# Substitutions in a nanobody designed against a TlpA-family protein

The starting design was a 114-residue nanobody with no reliably modelled position on its target, a TlpA disulfide reductase family protein from Nocardioides. All structures and binding effects described here came from computation, not experiment.

Target: MRVLPDLSLRCLTSQEEVRLRDLGGRAMVVNLWATWCGPCRAEMPMLQAAHDDLGGQVAFLGVGTKDPSTVAGPFLEEVGVRYPQVVDPAAELLRATQVPGLPVTLFLAPDGEIVDQHIGRLDRDTLDELVAKILEDAASRH

Starting nanobody: QVQLVESGGGLVQVGGSLRLSCVVSGSTSSSNFLGWYRQAPGKRREMVADIFLPTDINYAGSVKGRFTISRDNAKKTSYLQMNNVKPEDTGVYYCRLVFSLDYWGQGTQVTVSS

The two are predicted to dock like this:
């Protein structure tokens, strides 16, 4: 999968929909998670810390998979995640990845091209390496 | 055809305020990324502020606490409120939208005088 599929997903905190093909402007980390996913819970505080450390150089987007918004919000508060979220109750994005489980993390160049993906729990060192790769890729496209 | 038109620039005294506007026209259904950039004479264009989705707002360190970015999706307009301006804020201010393509306005000049 070289680009995100042509899906529109609803923002968790508003009635706005996000067309995934319209994402761009910054290098981006897209994290697919669910409230019932233990490895997701384990990594998400670290993802928030990385978001804060990067200071806006990299945008983070969470995709709440198979969860209704009523359980996703409290879960995000518990793990301390504050970056933007969309909901995917039918797991359409996860199905498009052809990965059978969660978490899945996609690494996007500023033009929306998927440069890399990571299946399963991330640690900070692996995240930093993959982020550096998308930032290097963005620079070389210039 | 998507077009961005900035307005609200001009001469402002040190410590004063300006509000810049960027109106998006053309056939676009949504925008997930809005940004304001500036370029001072002899310098590279730099990010000032951006919005990614409704809640992810970022500022350059030199403008934090003084500038505020916002948007009104119904009016397809982005705003940059500039308060307590300094001489280093002088430059041409550009708005940027990203969909499938990267769109820039033509710029609006801000000049800070003492």
């Amino acid at each position: 999968m070289r680009v995100l599929p042509d899906l529109s997903l609803r923002c968790l905190t508003s009635q706005e929909e996000v067309r995934l093909r319209d994402l761009g402007g910054r290098a981006m980390v897209v994290n697919l998670w669910a409230t019932w996913c233990g490895p997701c819970r384990a990594e998400m505080p670290m993802l928030q810390a990385a978001h804060d450390d990067l200071g806006g150089q990299v945008a983070f987007l969470g995709v709440g998979t198979k969860d209704p918004s009523t359980v996703a919000g409290p879960f995000l508060e518990e793990v301390g995640v504050r970056y933007p979220q969309v909901v995917d109750p039918a797991a359409e994005l996860l199905r498009a990845t052809q990965v059978p489980g969660l978490p899945v993390t996609l690494f996007l160049a500023p033009d929306g091209e998927i440069v890399d993906q990571h299946i399963g729990r991330l640690d900070r060192d692996t995240l930093d390496e993959l982020v550096a790769k998308i930032l290097e890729d963005a620079a070389s496209r210039h | 055809q998507v077009q961005l038109v900035e307005s609200g620039g001009g001469l402002v005294q040190v410590g004063g305020s300006l509000r810049l506007s960027c109106v998006v026209s053309g056939s676009t259904s949504s925008s997930n990324f809005l940004g304001w950039y500036r370029q001072a004479p002899g310098k590279r264009r730099e990010m000032v502020a951006d919005i990614f989705l409704p809640t992810d707002i970022n500022y350059a360190g030199s403008v934090k606490g003084r500038f505020t970015i916002s948007r009104d999706n119904a009016k397809k307009t982005s705003y940059l409120q500039m308060n307590n301006v300094k001489p280093e804020d002088t430059g041409v201010y550009y708005c940027r939208l990203v969909f499938s393509l990267d769109y820039w306005g033509q710029g609006t000049q801000v000049t800070v005088s003492s």

A script made each variant from the best design so far, called the template. Residues are numbered sequentially along each chain, not by an antibody scheme, and all substitutions are in the nanobody.

## Variant 1: P54G and F99I

Pro54 in CDR2 and Phe99 in CDR3 had no assignable contacts. Following these substitutions, the target was predicted to be bound far better than by the starting design.

Gly54 made no consistent contact, and Ile99 only grazed target Asp22, so contacts explained little. Glycine may have freed CDR2 to settle against the surface. This variant became the template.

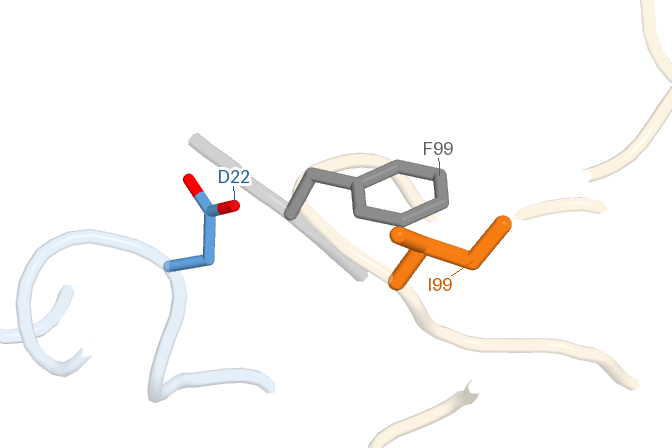
F99I beside target Asp22, with the old side chain gray, the new one orange and target residues blue. Here and below, any dashes link polar atoms that lie close in one sampled model; some don't hold up in repeat predictions, and the text doesn't count them.

## Variant 2: D50Q and D56Q

In CDR2, Asp50 formed a salt bridge with target Arg26, while Asp56 hydrogen-bonded to target His51 and lay against Pro84. The computed call was that binding fell sharply.

The model could no longer place the nanobody reliably. Glutamine cannot form a salt bridge, so losing the charge pairing was a plausible cause.

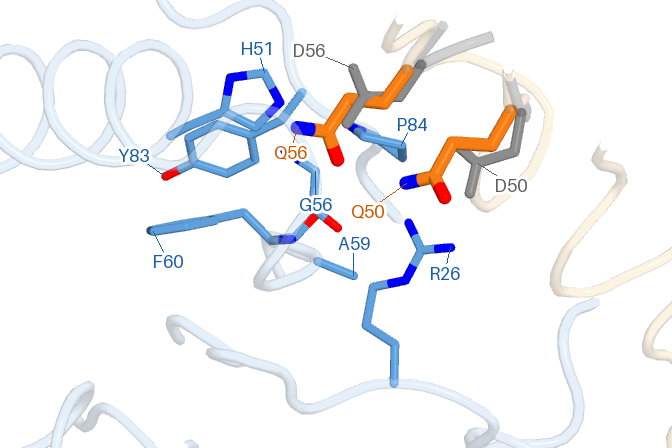
D50Q and D56Q overlaid on the template's pose, near target Arg26, His51 and Pro84.

## Variant 3: N32A and R96P

Asn32 in CDR1 hydrogen-bonded to the backbone of target Asp22 and touched Leu23. Arg96 in CDR3 sat near the like-charged target Arg26. One would expect this variant to bind more weakly than the template.

Ala32 kept the Leu23 contact without the hydrogen bond, and Pro96 had no lasting partner. Those changes apparently outweighed any relief from repulsion.

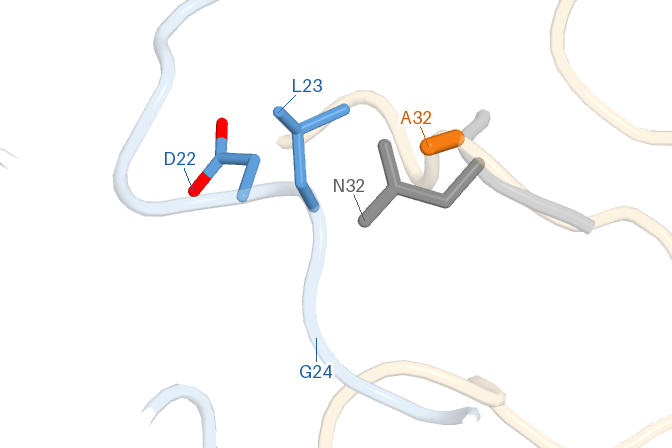
N32A beside target Asp22, Leu23 and Gly24.

## Variant 4: F33E and V98A

Phe33 in CDR1 rested on target Gly25, Arg26 and Ala59, and Val98 in CDR3 brushed Gly24 and Gly25. With both replaced, predicted binding was worse than the template's.

Glu33 gained a salt bridge to target Arg26 but lost the ring's other contacts, while Ala98 remained peripheral. The nanobody's Asn32 also let go of the target. A new charge pair seemingly could not replace the lost packing.

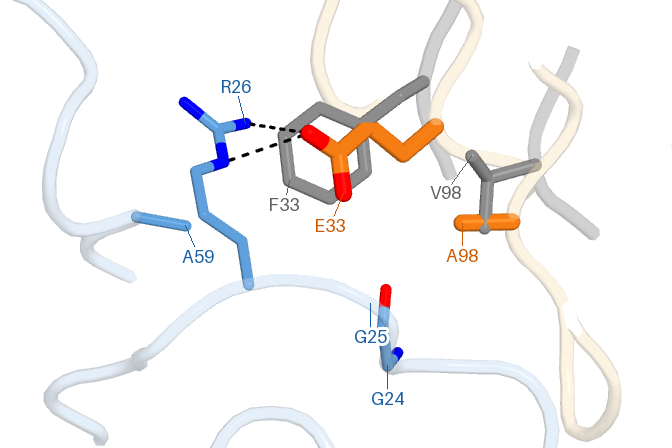
F33E and V98A near target Gly24, Gly25, Arg26 and Ala59.

## Variant 5: N32T and F52Y

Asn32 contacted target Asp22 and Leu23, and Phe52 in CDR2 packed against target Met28, Ala59 and Pro84. Here the prediction was a large drop in binding.

No dependable pose emerged. Tyrosine's hydroxyl may have suited that nonpolar patch poorly, though Thr32 could have contributed.

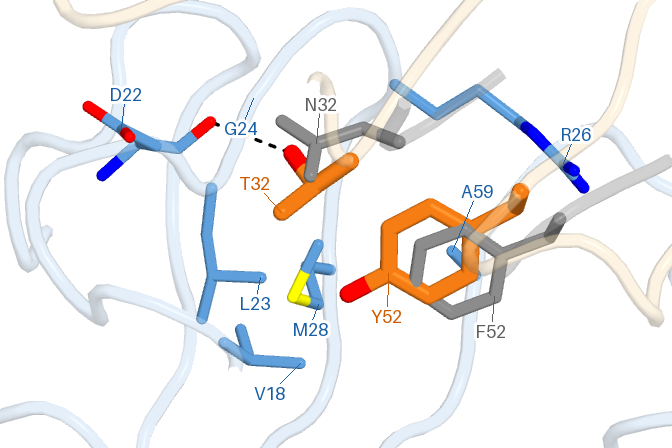
N32T and F52Y near target Asp22, Leu23, Met28 and Ala59.

## Variant 6: L53Y and T55D

In CDR2, Leu53 lay against target Val18 and Pro84, while Thr55 skimmed Thr13 and Pro84. This variant was expected to bind far more weakly than the template.

Its placement was uncertain. A bulky ring and a new charge may both have been awkward beside this hydrophobic surface.

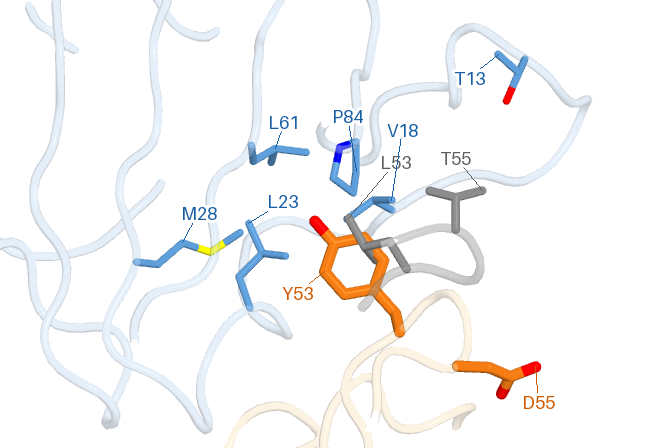
L53Y and T55D near target Thr13, Val18 and Pro84.

## Variant 7: S29G and F52P

Ser29 in CDR1 had no regular partner, whereas Phe52 covered target Met28, Ala59 and Pro84. After these substitutions, the target was predicted to be bound far less well.

The model found no convincing arrangement. Proline removed the aromatic ring and constrained the backbone, making it the likelier cause.

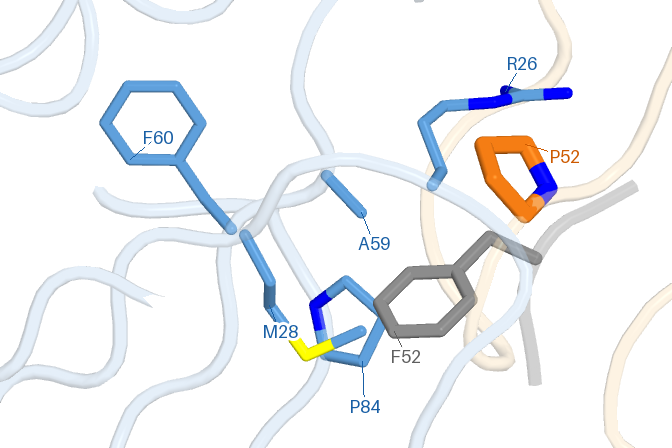
F52P overlaid on the template's pose, near target Met28, Ala59 and Pro84.

## Variant 8: I99T and S100G

Ile99 and Ser100 in CDR3 each made only glancing contact with target Asp22. The computed verdict was that binding rose.

Thr99 stayed marginal, but Gly100 formed a backbone-to-backbone hydrogen bond with target Asp22, perhaps because glycine allowed a closer approach. The nanobody's Phe52 also reached target Leu23, while Phe33 left Gly25. This variant became the template.

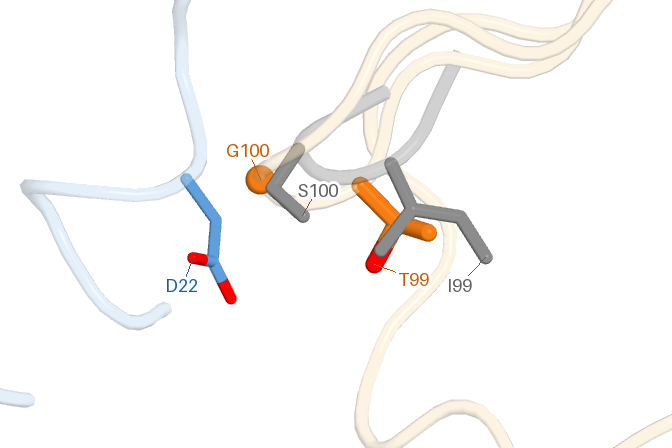
I99T and S100G beside target Asp22.

## Variant 9: F33M and L53Q

Phe33 now packed against target Arg26, Met28 and Ala59, and Leu53 against Val18 and Pro84. One would expect much weaker binding from this variant than from the template.

The pose became unreliable. Trading a rigid ring for a flexible chain, and leucine for a polar amide, probably weakened the hydrophobic center.

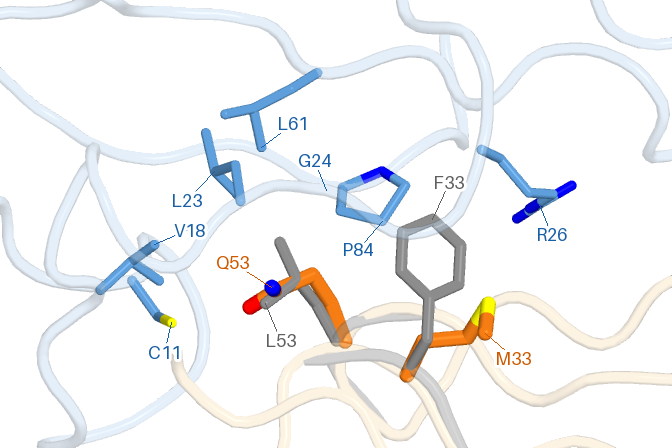
F33M and L53Q near target Val18, Leu23, Arg26 and Pro84.

## Variant 10: F52Y and L53I

Phe52 touched target Leu23, Met28, Ala59 and Pro84, with Leu53 alongside on Val18 and Pro84. Following this pair, modelled binding was far worse than the template's.

Tyr52 hydrogen-bonded to the backbone of target Gly24 and met Arg26, but left Leu23 and Pro84. Ile53 exchanged target Val18 for Leu23 and Leu61. The nanobody's Phe33 lost target Met28 and Ala59, and its framework Tyr37 lost a hydrogen bond to Arg26. Even conservative substitutions apparently upset the fit.

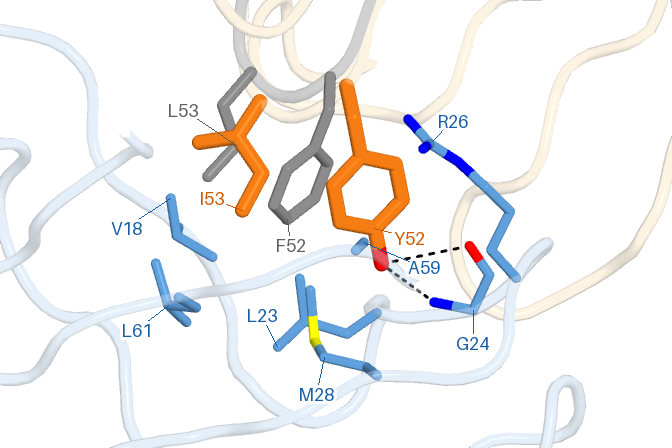
F52Y and L53I among target Val18, Leu23, Gly24, Met28 and Leu61.

## Variant 11: D56N and R96K

Asp56 contacted target His51 and Pro84, and Arg96 hydrogen-bonded to the backbone of target Gly25, close to Arg26. The prediction here was that binding went down.

Asn56 preserved the hydrogen bond to target His51, but Lys96 merely brushed Gly25, and the nanobody's Tyr37 lost its bond to Arg26. Aspartate's charge or arginine's longer reach may have mattered.

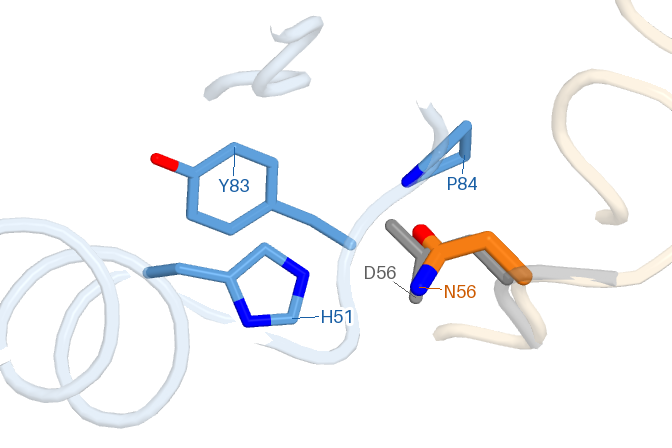
D56N beside target His51, Tyr83 and Pro84.

## Variant 12: D56P and R96L

The same two residues supplied hydrogen bonds to target His51 and Gly25. This variant was expected to hold the target far more weakly than the template.

Neither Pro56 nor Leu96 kept a stable contact, and the nanobody shifted. Its Thr55 reached target Pro84 and its Asn73 bonded to Glu16, but Asn32, Phe33 and Tyr37 each lost a contact. The replaced polar side chains may have helped fix the orientation.

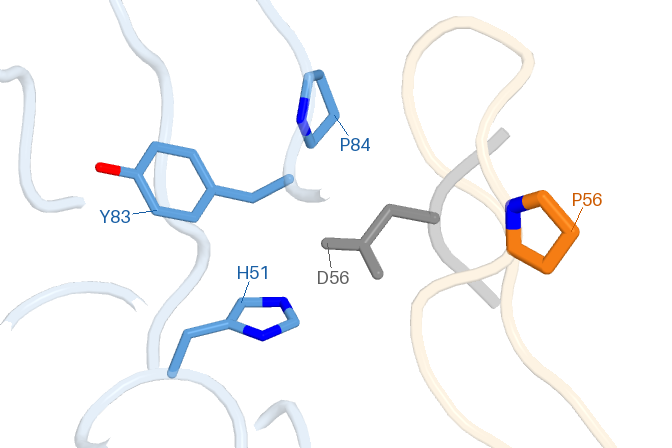
D56P near target His51, Tyr83 and Pro84.

## Variant 13: D50Y and T55W

Asp50 paired with target Arg26, and Thr55 lightly touched Thr13 and Pro84. With these substitutions, the target was predicted to be bound far worse.

Tyr50 lay against target Arg26 and hydrogen-bonded to the target's Gly55 backbone, while Trp55 covered target Arg82, Tyr83 and Pro84. The salt bridge was gone, however, as were the nanobody's Phe33 contacts with target Met28 and Ala59. Extra bulk evidently did not compensate.

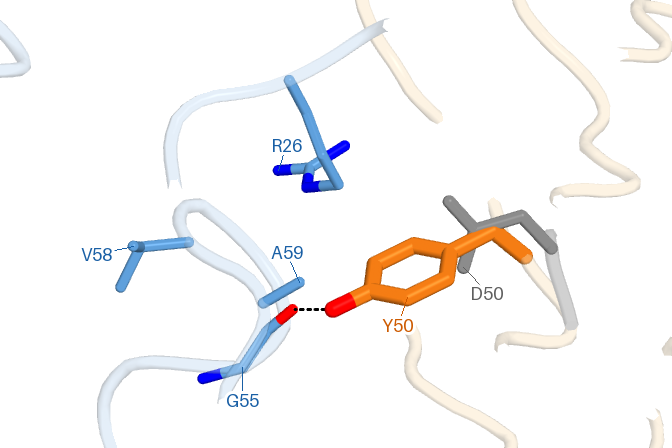
D50Y near target Arg26, Gly55, Val58 and Ala59.

## Variant 14: F33H and F52R

Both phenylalanines rested on target Met28 and Ala59, among other residues. The computed call was a steep fall in binding.

No trustworthy pose remained. Polar replacements probably suited the hydrophobic patch badly, and Arg52 brought positive charge toward target Arg26.

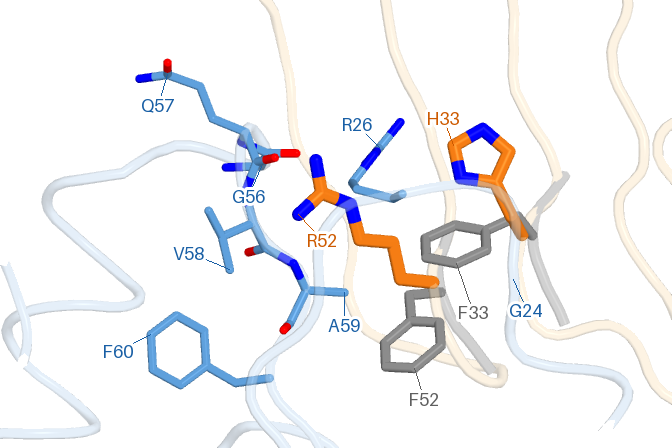
F33H and F52R overlaid on the template's pose, near target Gly24, Arg26 and Ala59.

## Variant 15: N58R and T99I

Asn58, at the end of CDR2, lay against target Gly55 and Gly56, and Thr99 grazed Asp22. One would expect this variant to bind more tightly than the template.

Arg58 packed against target Arg26 and Gly56 despite the like charge, and Ile99 sat firmly on Asp22. The nanobody's Asp56 gained a backbone hydrogen bond to target Arg26, its Leu53 reached Leu23, and its Phe33 swapped Met28 for Gly25. Its Asn32 lost its contacts. Nearby aspartates may have offset the repulsion between the arginines. This variant became the template.

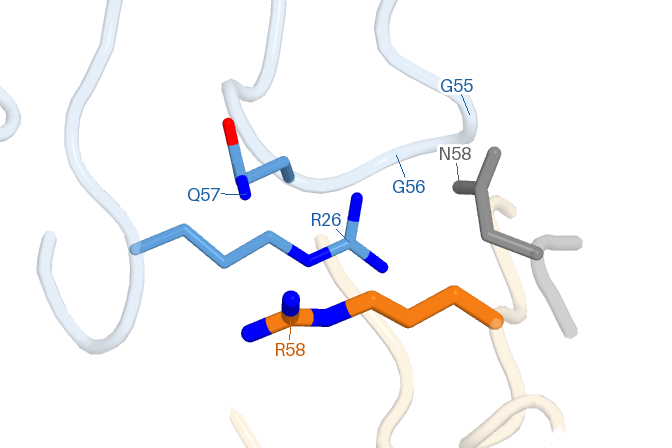
N58R beside target Arg26, Gly55, Gly56 and Gln57.

## The resulting design

Variant 15 was the best overall, carrying P54G, N58R, F99I and S100G. Its interface was modelled with confidence, and its predicted binding was far better than the starting design's.

Final nanobody: QVQLVESGGGLVQVGGSLRLSCVVSGSTSSSNFLGWYRQAPGKRREMVADIFLGTDIRYAGSVKGRFTISRDNAKKTSYLQMNNVKPEDTGVYYCRLVIGLDYWGQGTQVTVSS

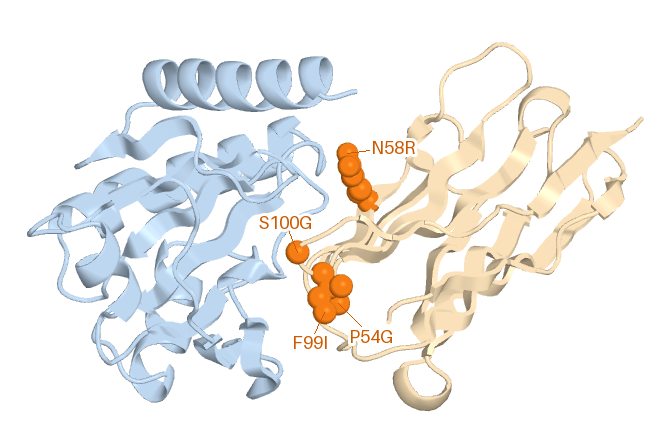
The final complex, with the target pale blue, the nanobody pale orange and side chains that differ from the start as orange spheres.

## What this target wants from a binder

Substitutions always came in pairs, so single-position preferences are inferences. The predictions favored a closely fitted hydrophobic center: the nanobody's Phe52 on target Leu23, Met28 and Ala59, its Leu53 on Val18, Leu23 and Pro84, and its Phe33 over Gly24 and Gly25.

They also favored aspartates at nanobody positions 50 and 56, both of which ended up in salt bridges with target Arg26, with Arg58 accommodated alongside. In CDR3, they favored keeping Arg96 and placing Ile99 and Gly100 against target Asp22, with glycine bonding through its backbone. Gly54 in CDR2 may have helped through flexibility.

The predictions argued against polar or reshaped side chains at nanobody positions 33, 52 and 53, and against removing either aspartate. New contacts did not pay off when they came at the expense of that central packing.